The binder covers an exposed strand of a bacterial GAF domain-containing protein, along with neighboring loops and helices. Its first strand pairs with that target strand, while its second helix and second strand lie against the flanking surfaces. All structures and binding outcomes here are computed predictions, and none comes from an assay.

Target sequence: MGDALAARYQALVRTLPADAAGLHALGLALRQDFGCDRATLFLKARHGVYVAIYAEGLEDMTLAVKPGEGLAGKAVQRRAAIVSNEAPYDPDALSRLRDHYSGYETHSVMVAPIPRLLRAPEGAVQLINKLTGPFTDDDLARLSAVANGLRGLRRFCRAPAENLWDPHLHRESSDGRAPADQAVLADHREG

Starting binder: MSLREFIRSRVARIRAAPEPERRRRLSRFLDELLDRVDAVMLRIDEDGNVVNVQVRVSSSRRRRR

Each design is made from the parent, meaning the best binder up to that point.

## Design 1: N52Y

Q: What does N52Y do in the binder's second strand?

A: Predicted affinity rises, and this design becomes the parent. Asparagine touches target Y101 and L185, whereas tyrosine lies against target M61, Y101 and V184. The ring probably fills this hydrophobic patch better, outweighing a lost backbone hydrogen bond between binder I44 and target D60.

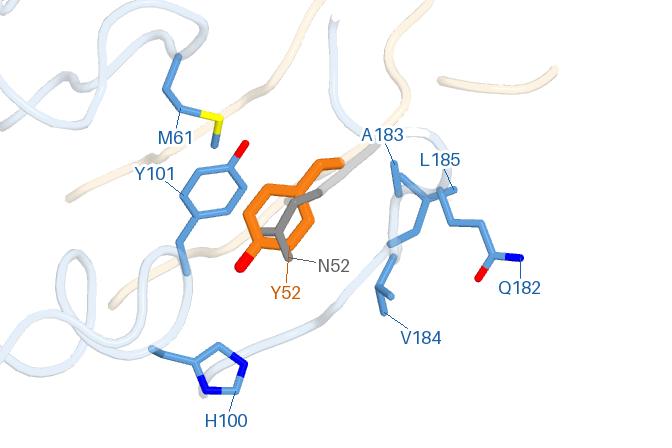
N52Y, with the old side chain gray, the new one orange, and target residues including M61, Y101 and V184 blue. Only one of the repeated predictions is pictured each time, with dashes for its possible hydrogen bonds; the text follows the consensus of the predictions, so the two can differ.

## Design 2: D45S

Q: How does D45S, in the binder's first strand, fare?

A: It is predicted to be deleterious, so the parent stays. Aspartate only grazes target H168, and serine has no lasting contact. Elsewhere, binder R23 loses its salt bridge to target D166, which may contribute.

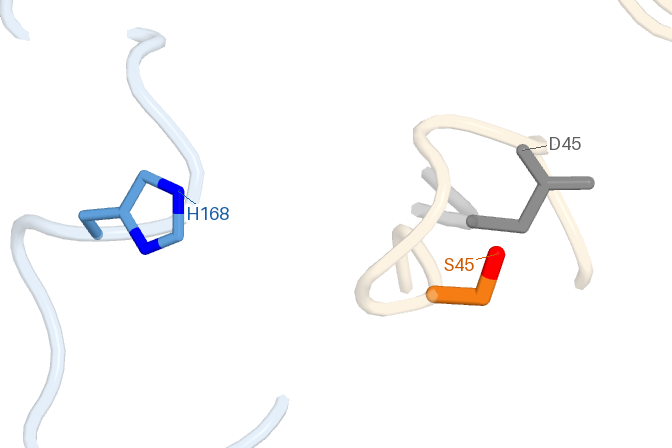
D45S beside target H168.

## Design 3: D45T

Q: What about D45T at the same position?

A: This mutation is predicted to be neutral and is not kept. Threonine brushes target H168 much as aspartate does. Since it is uncharged too, loss of charge alone seems not to explain serine's result.

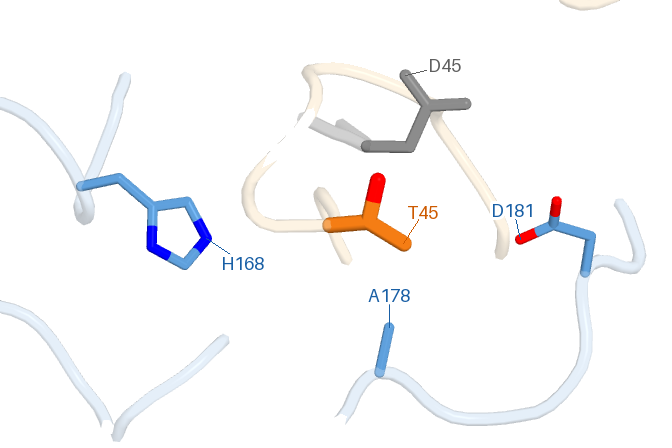
D45T with target H168, A178 and D181.

## Design 4: E46F

Q: What follows when E46F puts a ring in the loop between the binder's strands?

A: Predicted affinity falls sharply, and the parent stands. Glutamate makes only glancing contact with target H168. The mutant cannot be placed reliably on the target, so contacts do not explain the drop.

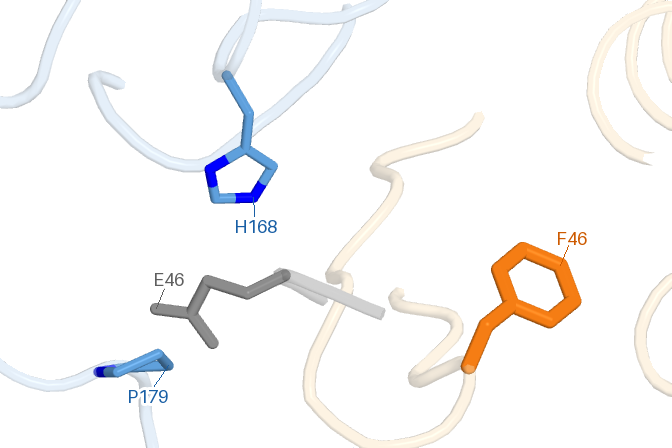
E46F overlaid on the parent's pose, near target H168 and P179.

## Design 5: V40S

Q: How does the binder's first strand respond to V40S?

A: The mutation is predicted to be strongly deleterious and is discarded. Valine pairs through its backbone with target A64, while the serine design has no dependable binding mode. Valine's branched, nonpolar side chain favors strands and may hold this backbone in shape.

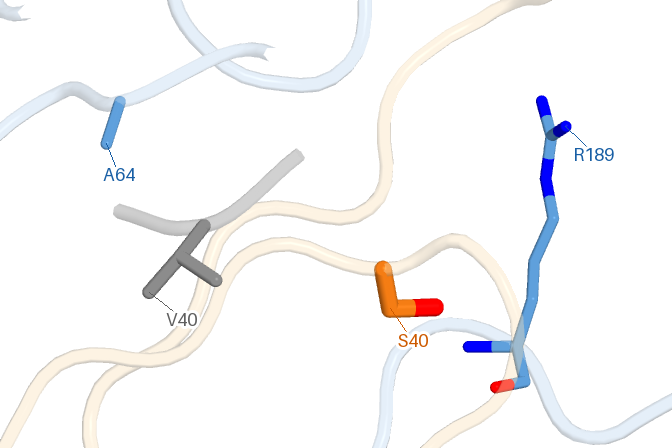
V40S overlaid on the parent's pose, with target A64 and R189.

## Design 6: L42A

Q: What happens when L42A shortens a side chain in that strand?

A: Predicted affinity falls, so leucine stays. Both residues form a backbone hydrogen bond with target T62, leaving the result unexplained by contacts. A larger side chain may support the binder's own fold.

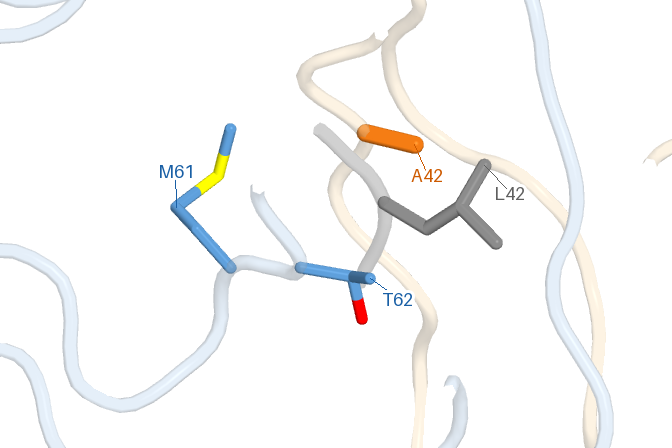
L42A beside target M61 and T62.

## Design 7: Q54Y, R56Y, R65Y

Q: What comes of Q54Y and R56Y in the binder's second strand, plus R65Y at its C terminus?

A: The set is predicted to be deleterious and is dropped. Binder Y54 keeps target L97 and adds contacts with target Y101, A186 and R189. Binder Y56 loses arginine's salt bridge to target E69 and hydrogen bonds to target P91 and A93, while position 65 has no steady contact either way. The polar losses may matter, but no mutation is isolated.

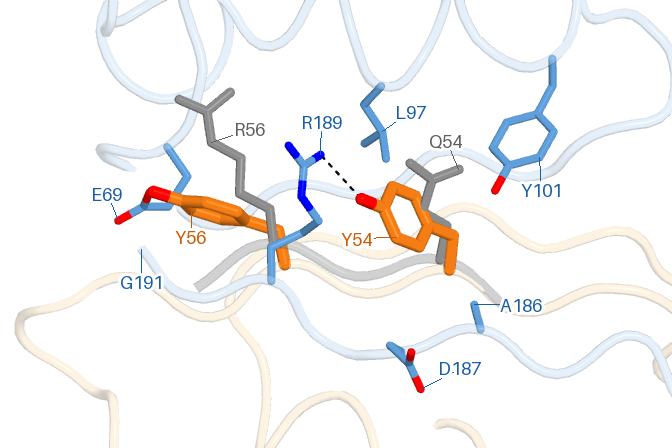
Q54Y and R56Y with target E69, L97, Y101 and R189.

## Design 8: L34F

Q: What is the effect of L34F in the binder's second helix?

A: Predicted affinity holds level, and the parent is unchanged. Phenylalanine keeps leucine's contact with target V49 and adds packing against target A64, K66 and W165. The site seems to accommodate a ring without rewarding it.

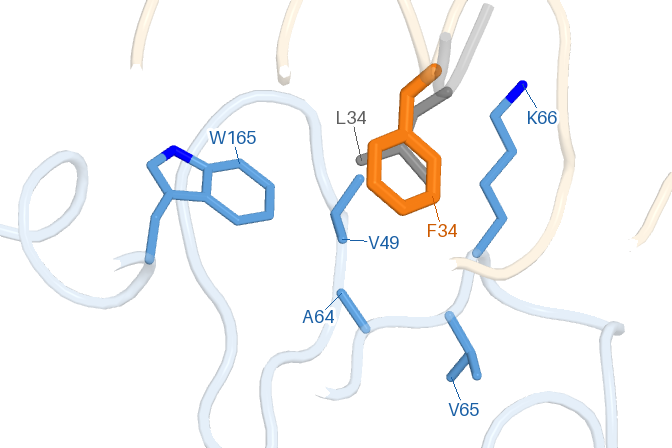
L34F among target V49, A64, K66 and W165.

## Design 9: D38G

Q: How does D38G, at the start of the binder's first strand, compare?

A: It is predicted to be beneficial and gives the new parent. Aspartate forms a salt bridge with target K66 but sits near the negative target E69. Glycine gives up both while keeping the backbone hydrogen bond to target K66, and binder R61 no longer crowds that lysine. Relief of repulsion plausibly outweighs the lost bridge, and another lost between binder R56 and target E69.

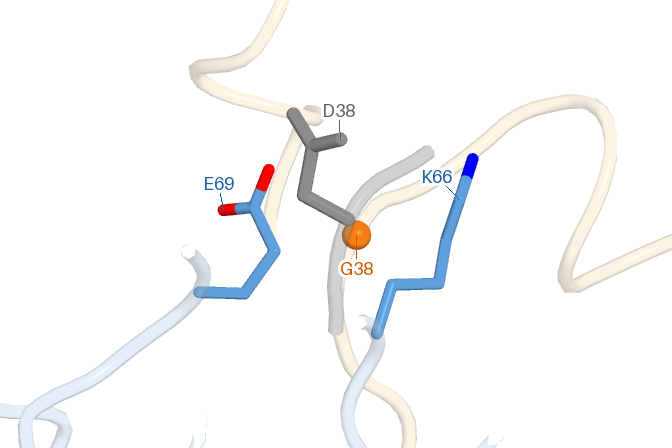
D38G beside target K66 and E69.

## Design 10: I7V, L42M, V55P

Q: What if the binder takes I7V in its first helix, L42M in its first strand and V55P in its second?

A: Predicted affinity falls steeply, and none is kept. Position 7 releases target L185, which the proline now touches, and position 42 retains target T62. The binder shifts, and its R56 loses hydrogen bonds to target P91 and A93. Proline lacks a backbone NH and often disrupts strands, making it a likely but unproven cause.

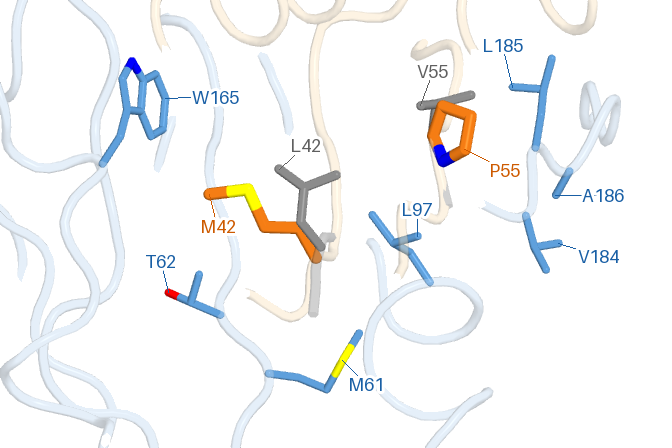
L42M and V55P with target M61, T62, L97 and L185.

## Design 11: D35Q

Q: What does removing a charge from the binder's second helix with D35Q do?

A: The change is predicted to be neutral, leaving the parent in place. Either side chain just skims target K66, so this charge appears to contribute little.

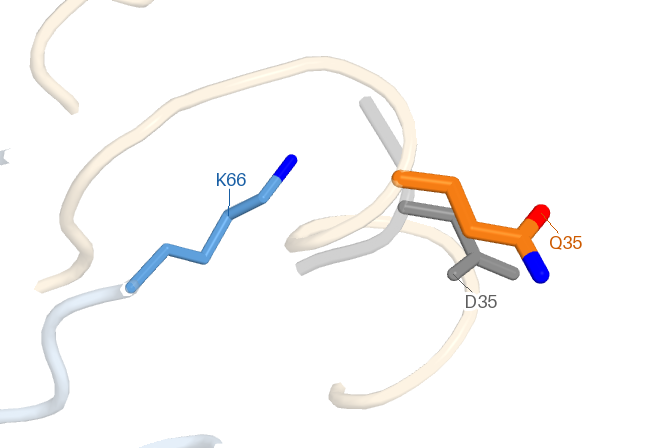
D35Q near target K66.

## Design 12: R23E, L30T, S59F

Q: How do R23E and L30T in the binder's second helix fare alongside S59F in its third?

A: Predicted affinity falls, and the parent remains. Binder E23 loses arginine's salt bridge to target D166, and binder T30 still meets target W165, though with a smaller, more polar side chain. Binder F59 loses serine's side-chain hydrogen bond to target E69 but keeps the backbone one. The binder also shifts, and any of these mutations could contribute.

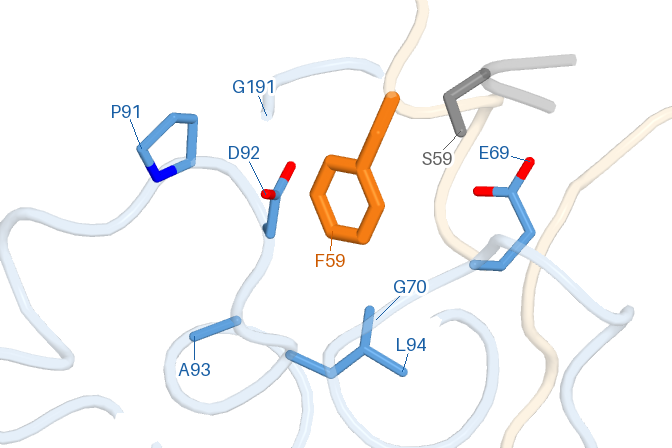
S59F with target E69, P91, D92 and L94.

## Design 13: R56Q

Q: What results from R56Q in the binder's second strand?

A: Predicted affinity is about the same, so arginine stays. Glutamine still rests on target L94 but drops the hydrogen bonds to the backbone of target P91 and A93. Those bonds therefore seem dispensable in this parent.

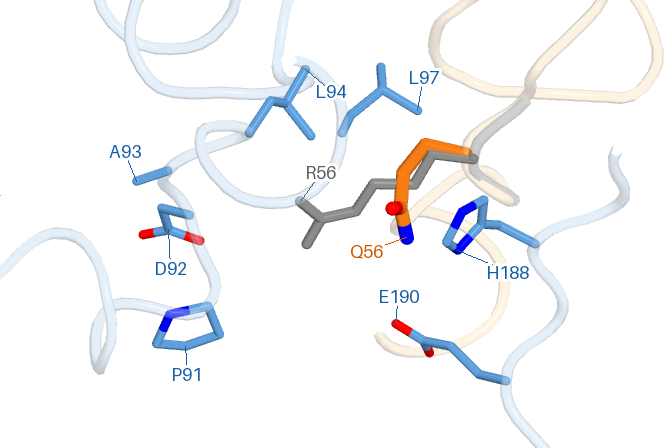
R56Q with target P91, A93 and L94.

## Design 14: L34M, A39V, L42M

Q: What does L34M in the binder's second helix do together with A39V and L42M in its first strand?

A: Predicted affinity rises, and all three pass into the parent. Binder M34 keeps target V49 and also reaches target A64 and V65. Binder V39 meets target V65 and L94, as alanine does, and binder M42 preserves the pairing with target T62. Fuller nonpolar packing is a reasonable explanation, although no single mutation can take the credit.

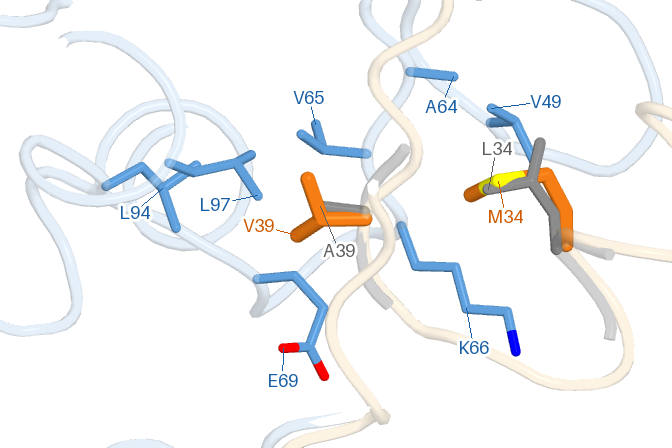
L34M and A39V with target V49, A64, V65 and L94.

## Design 15: V39D

Q: What happens when V39D adds a charge to the binder's first strand?

A: It is predicted to be severely deleterious, and valine is retained. Valine nestles against target V65 and L94, whereas the aspartate design has no trustworthy placement. Burying a carboxylate in that nonpolar patch is probably costly.

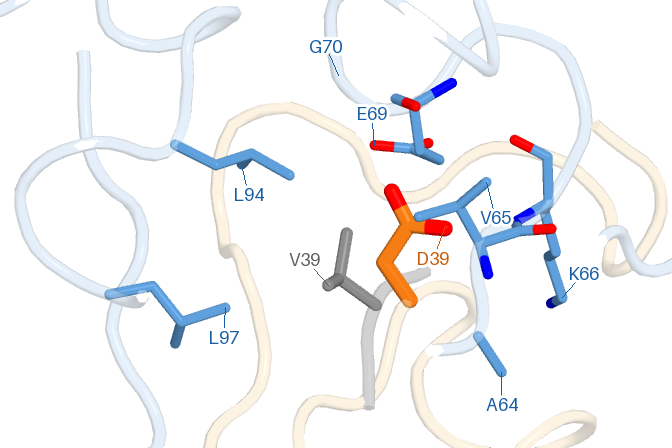
V39D overlaid on the parent's pose, with target V65, E69 and L94.

## Design 16: R8E

Q: How does the charge reversal R8E in the binder's first helix turn out?

A: It is predicted to be neutral and is not adopted. Arginine's contact with target L185 disappears, while binder S27 gains a backbone hydrogen bond to target R46. The lost contact is presumably minor or compensated.

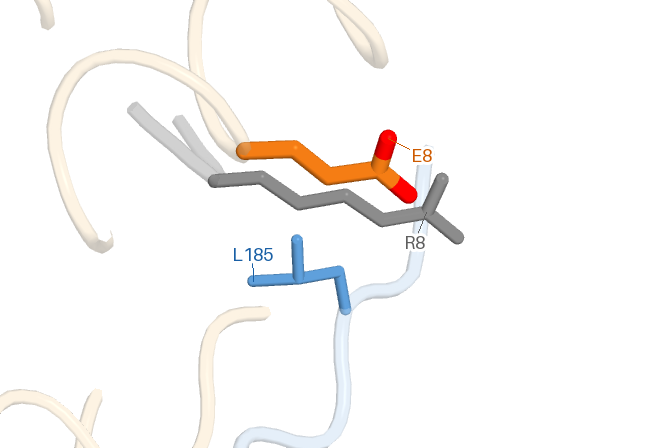
R8E near target L185.

## What the target favors

Design 14 is the best overall, carrying L34M, D38G, A39V, L42M and N52Y. Its predicted affinity is far above that of the starting binder, and its interface is modelled with confidence.

Final binder: MSLREFIRSRVARIRAAPEPERRRRLSRFLDELMDRVGVVMMRIDEDGNVVYVQVRVSSSRRRRR

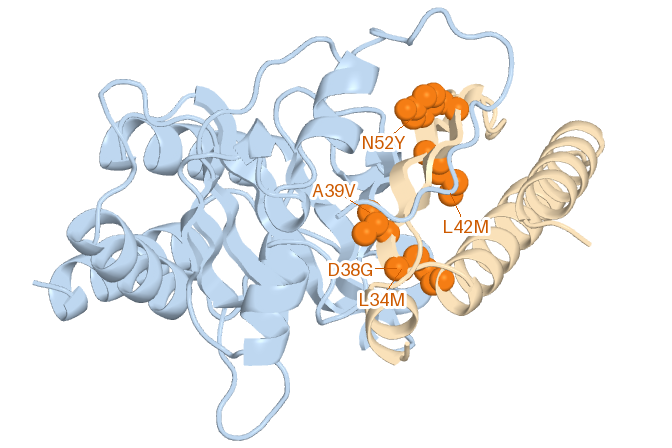
The final complex, with the target pale blue, the binder pale orange and side chains that differ from the start as orange spheres.

The predictions favor a binder strand whose positions 38, 40 and 42 pair with the backbone of target K66, A64 and T62. Along it they prefer glycine to aspartate at 38, valine at 40, and a long nonpolar residue at 42. Hydrophobic packing surrounds the pairing: a small nonpolar residue at binder 39 meets target V65 and L94, a larger one at binder 34 covers target V49, and binder M41 and Y52 lie against target M61 and Y101.

On the flanks, the best model retains binder L30 against target W165, salt bridges from binder R23 and D31 to target D166 and R46, and hydrogen bonds from binder S59 to target E69, though none is tested alone. The predictions argue against aspartate at binder 39, serine at 40 or 45, alanine at 42, phenylalanine at 46 and, less certainly, proline in the second strand.